Client: The target is the biotin carboxyl carrier protein of acetyl-CoA carboxylase.

Target sequence: MDIKLIKQVVDLMKRSELSEFEFEEEGFKLRLSRDNGDAPQIIQAPAPVAQPAAAQQPAAAAAPAEEAAKPAEEAGISVIKSPMVGTFYRAPSPDSPTFTDVGKKVGSESVVCIIEAMKVMNEIQAELSGTITEVLVENGEAVEYGQPLFKVKTA

Starting binder: GGEAERFIRRVLRKLGVKVRFRVRPSEYSYEAENAAYAIILGYIMRKYREKLEKMSMEDKQRINRLAMRLGREMERLMRRLRRRRRRHQ

Backbone model:
């Protein structure tokens, strides 16, 4: 069961004109719909596990607040975010210099890192201009879609 | 759907997994539809990583190119929607 999927879809439906989302795999079915113009309500129908088997439900601690950390204040600061799921690398190989670092200027077409997925290396461009002020992810760390990678001071 | 939807369904068939999905925007919003596909593809890439690694290099590169394109489109949409909130919706 993937709570990130649910959270991402709910956020998308609250903000956009998506009216219906259905997703089903073995043991999990999610259906979200918007018909009344209000914020979409989550109607989770867990596949009816017809078994009343012992409902030992540890209070699954909603997980930890990774985004609870207030990002830096947004006075001229932008964030380069990962466009995909994978593993973050700061250089094309262990023996190569990093693509960028704190204090360096980047342009929209500058390569700032690699996200490796399925053993394929994907060069990631900044898509904005400015000076790197912080690197938020360590080399070799797994990243998710939309995860902040760099802070950039944009003028 | 569009080309992204057809491609994701092809990937699911090649993986041999029983995953079904349906996405419907309310007013032919390709941006919202493609953002939903970005979320679905991201899930597939997390959940079925080991199976995906066994696909051909060409298929893996195509999946990554689509994932990156959809992810960037979704980020642009979310950034725009965030600004609309600040302007007295």

Consultant: Every structure and binding verdict here comes from computation, not from experiment.

Client: What do the binder mutations S26Q and Y48D do?

Consultant: This candidate scores level with the start, which stays. Position 26 loses its hydrogen bonds to target E17, and D48 replaces a hydrogen bond to target E25 with a nearby like charge. The binder's strand pairing also slips by two residues, with no evident net cost.

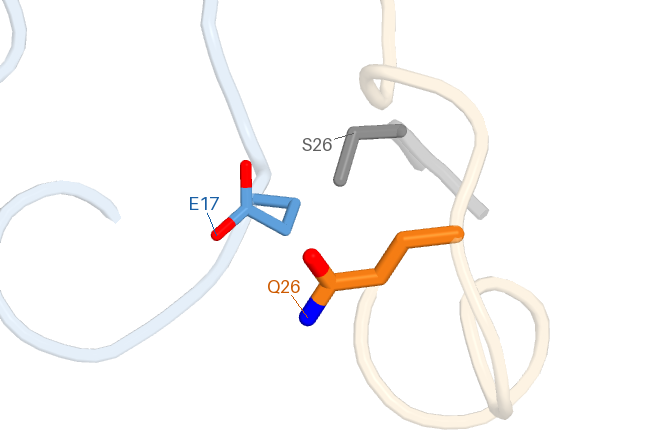
S26Q beside target E17, with the old binder overlaid on the new pose, the old side chain gray, the new orange and the target blue. Only one of the repeated predictions is pictured each time, with dashes for its possible hydrogen bonds; the discussion ignores those that don't recur across predictions.

Client: And R24Q with L81E?

Consultant: Predicted binding is about the same, so neither is kept. Q24 gives up the salt bridge to target E20 but retains backbone hydrogen bonds to target S19 and E20, which may matter more. E81 loses contact with target S16.

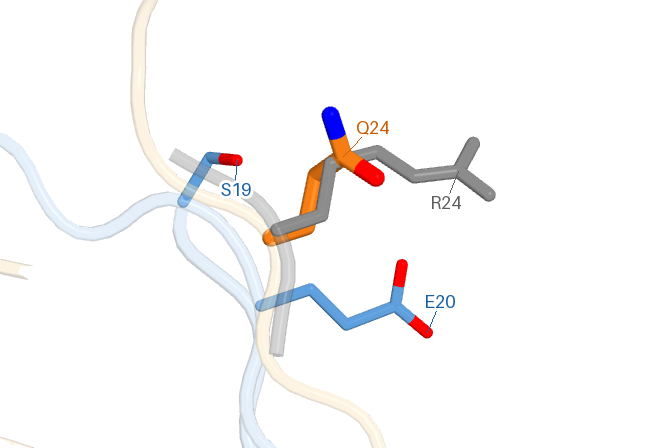
R24Q beside target S19 and E20.

Client: What about R76E and L81A?

Consultant: They also tie with the start and are dropped. The charge reversal removes a salt bridge to target E127, apparently a dispensable one. A81 no longer reaches target S16, but binder L77 takes up that contact.

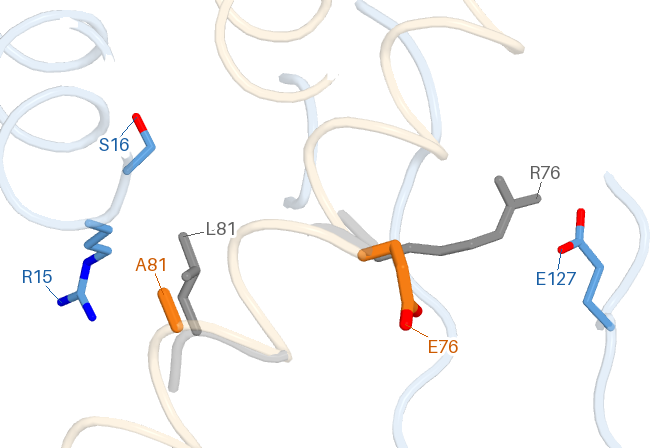
L81A and R76E with target R15, S16 and E127.

Client: How do V19I and A32V fare?

Consultant: This candidate scores above the start and becomes the best design so far. I19 stays against target F23 and adds E25, while V32 stays against target L18 and adds S16. Slightly larger hydrophobic side chains plausibly fill spare room, though neither mutation can be credited alone.

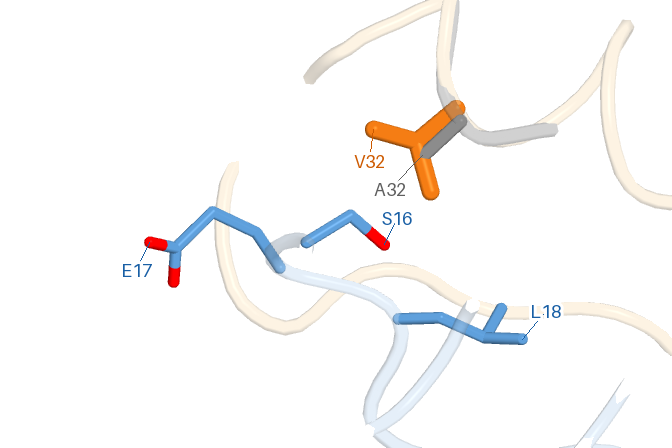
A32V beside target S16, E17 and L18.

Client: What if Q61F and R86T are added?

Consultant: Predicted binding hardly moves, and both are left out. F61 rests more fully against target V120, but binder K60 loses its own contact there, perhaps an even trade. Position 86 has no lasting target contact either way.

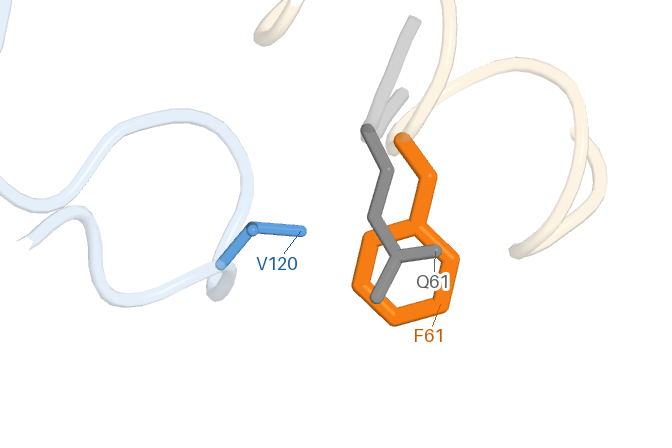
Q61F beside target V120.

Client: What comes of S26L with G42N?

Consultant: The pair outperforms the best design so far in silico and is carried forward. L26 sheds some of serine's hydrogen bonds but keeps the backbone pairing with target E17 and lies against target S19. Where glycine made no stable contact, N42 meets target M84, V85 and Y145 and hydrogen-bonds to the V85 backbone. Either change could supply the gain.

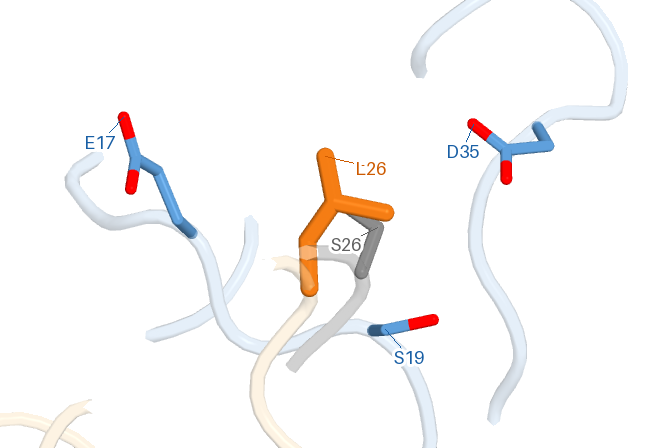
S26L with target E17, S19 and D35.

Client: And E27A with E75N?

Consultant: They score on a par with the best design so far and are set aside. A27 removes a negative charge near target E17, which ought to ease repulsion, yet the pair shows no benefit. Position 75 only grazes target K81 before and after.

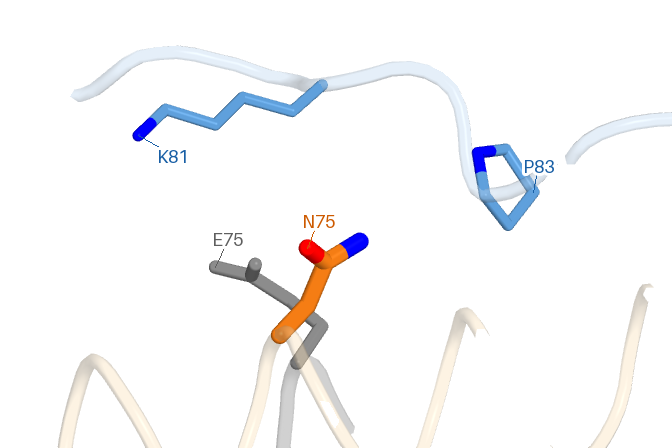
E75N near target K81 and P83.

Client: How about R46M and L52I?

Consultant: Predicted binding is weaker, so both are rejected. R46 forms a salt bridge with target E144, despite sitting near the positive target K4, whereas M46 merely brushes target V85. Position 52 contacts target M118 either way, making the lost arginine the likelier cause.

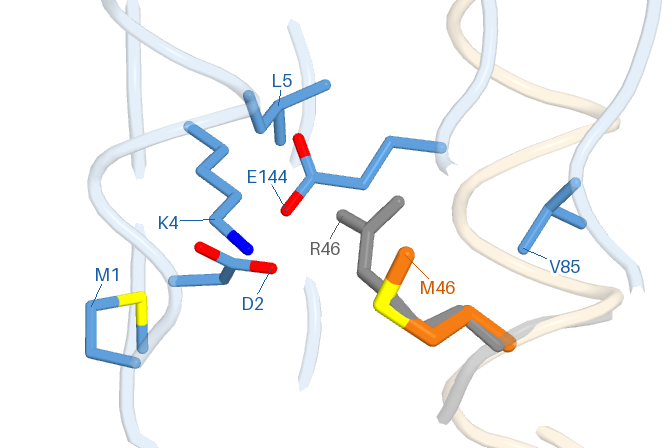
R46M among target D2, K4, V85 and E144.

Client: What happens with E53N and M74H?

Consultant: This candidate scores above the best design so far and replaces it. In the binder's third helix, H74 gives up methionine's contact with target L12 but gains a hydrogen bond to target Y145. N53 largely withdraws from target M118. The new hydrogen bond is a plausible reason, though the mutations are not separated.

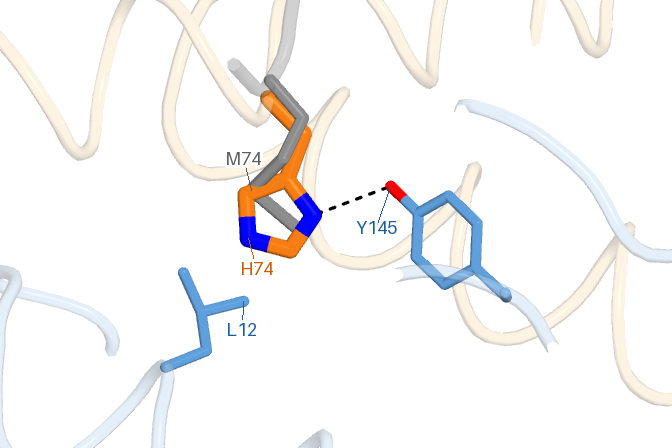
M74H with target L12 and Y145.

Client: And A38F with N42Y?

Consultant: The candidate underperforms by a wide margin in silico and is discarded. F38 contacts target Y145, as alanine does. Y42 reaches target L5 and hydrogen-bonds to target E144, but forfeits the bond to the target's V85 backbone. Two added rings beside Y145 may crowd this side of the binder's second helix.

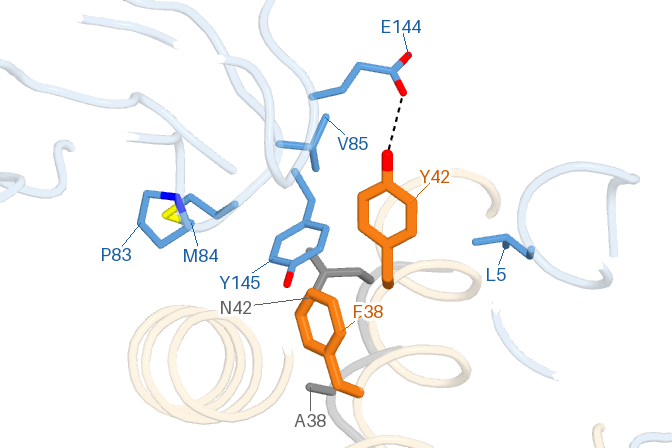
N42Y and A38F among target L5, V85, E144 and Y145.

Client: What do R20E and L81M change?

Consultant: Predicted binding stays much the same, and neither is adopted. E20 on the binder's strand loses the salt bridge to target E24 but holds the backbone pairing, again suggesting that the strand relies little on charge. M81 only skims target S16.

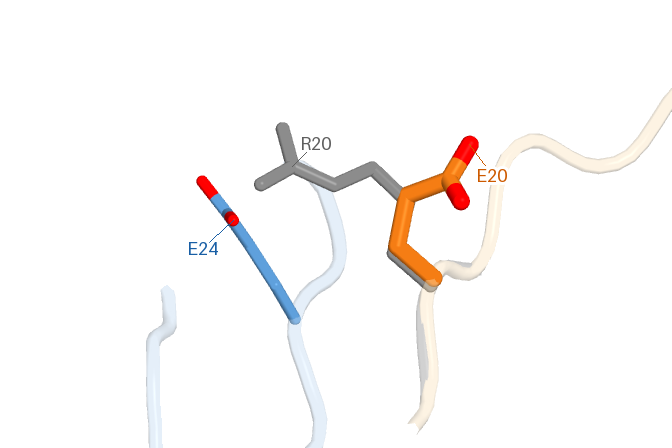
R20E opposite target E24.

Client: What about V32S with A38L?

Consultant: This scores far below the best design so far, which stands. S32 trades packing against target S16 for a hydrogen bond to the target's E17 backbone. L38 still meets target Y145, but binder H74 loses both its hydrogen bond and its packing there. Both candidates that enlarge position 38 fall sharply, suggesting limited room, though each carries a second mutation.

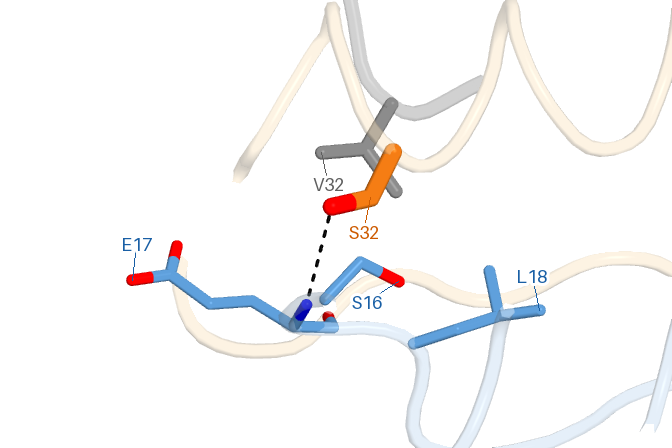
V32S beside target S16, E17 and L18.

Client: And R20K with M68N?

Consultant: It is a draw in silico, so neither is retained. K20 keeps the backbone pairing with target E24 without the salt bridge. N68 exchanges contacts with target P83, N122 and I124 for one with target M84, so this position seems tolerant.

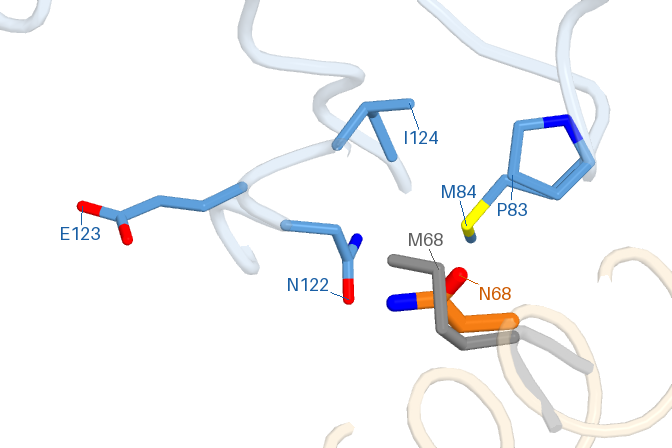
M68N among target P83, M84, N122 and I124.

Client: How do F21L and K60I do?

Consultant: They give weaker predicted binding and are dropped. Binder position 21 switches from target F23 to target F21, and the strand pairing slips by two residues. Position 60 still contacts target M118. A similar slip is neutral with S26Q and Y48D, so it cannot fully explain this result.

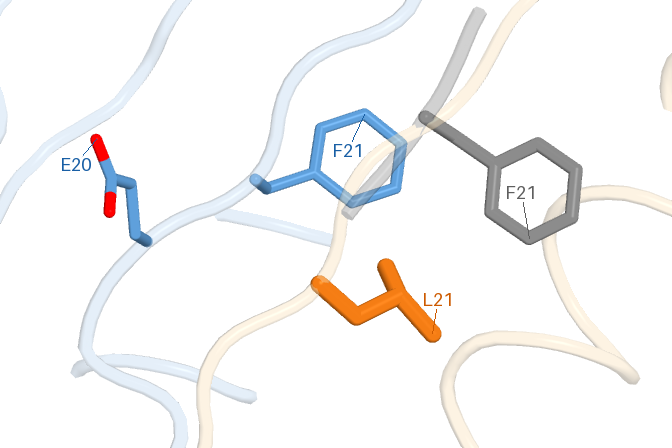
F21L near target E20 and F21, with the old binder overlaid on the new pose.

Client: What of P25A and L70M?

Consultant: They score about even with the best design so far and are not taken up. Both sites appear peripheral: before and after, position 25 only brushes target E17 to S19, and position 70 target Y145.

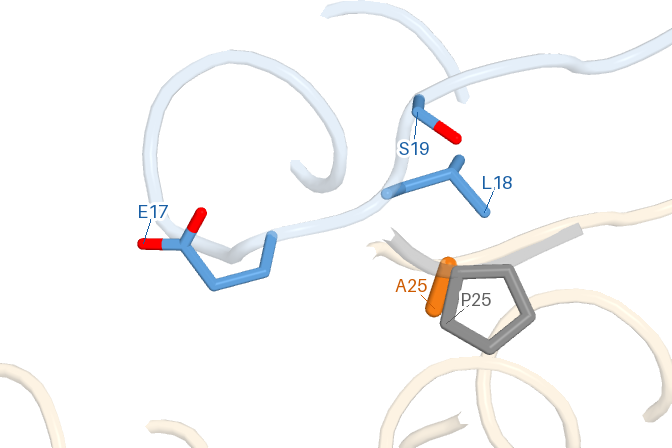
P25A near target E17, L18 and S19.

Client: And A36L with R72M?

Consultant: This pair underperforms in silico and is left behind. L36 adds contacts with target V9, L12 and L18, but binder I39 loses target L12 and binder I40 loses target F23, as if displaced. M72 also sacrifices a salt bridge to target E127 and a hydrogen bond to target Q125. Either mutation could be responsible.

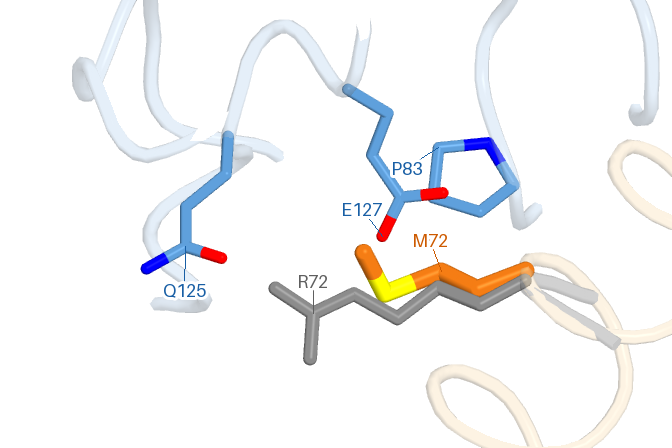
R72M with target P83, Q125 and E127.

Client: What happens with L26I and A36E?

Consultant: Predicted binding is weaker than for the best design so far, so neither stays. I26 loses the backbone pairing with target E17. E36 puts a charge among the hydrophobic target residues L12, L18 and F21, and binder I39 and I40 lose the same contacts as with A36L, which hints at crowding.

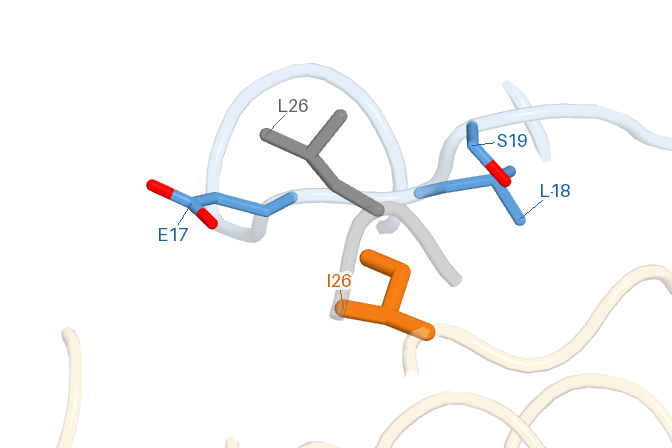
L26I beside target E17, L18 and S19.

Client: Which design is best overall?

Consultant: The one carrying V19I, S26L, A32V, G42N, E53N and M74H. It scores far above the start, and its interface is predicted with confidence.

Its sequence: GGEAERFIRRVLRKLGVKIRFRVRPLEYSYEVENAAYAIILNYIMRKYREKLNKMSMEDKQRINRLAMRLGREHERLMRRLRRRRRRHQ

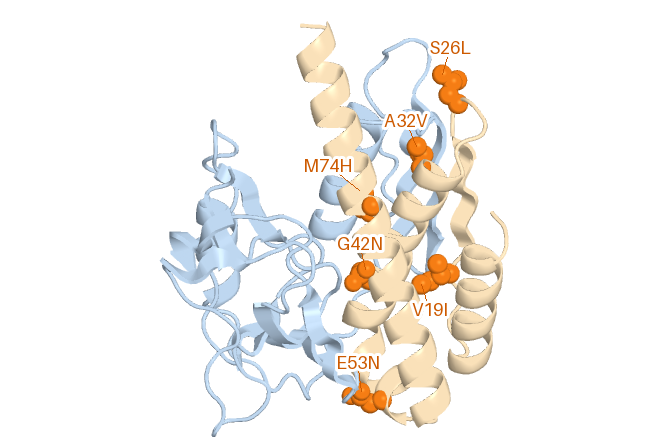
The final complex, with the target pale blue, the binder pale orange and the side chains that differ from the start as orange spheres.

Client: What does this target want from a binder?

Consultant: The predictions favor a strand at binder positions 20 to 24 that pairs its backbone with target S19 to E24, extended by L26 pairing with target E17. They favor hydrophobic side chains at binder I19, F21, V23, V32, I39 and I40, covering the target's L12, L18, F21 and F23.

Polar groups suit sites with a specific partner: binder N42 with the target's V85 backbone, binder H74 with target Y145, and the positive binder R46 with target D2 and E144. Salt bridges from binder positions 20, 24 and 76 seem optional.

The predictions argue against enlarging binder A36 or A38, placing a ring at 42, making 32 polar, or removing the charge at 46 or 72. Since the mutations all come in pairs, each preference at a single position remains an inference.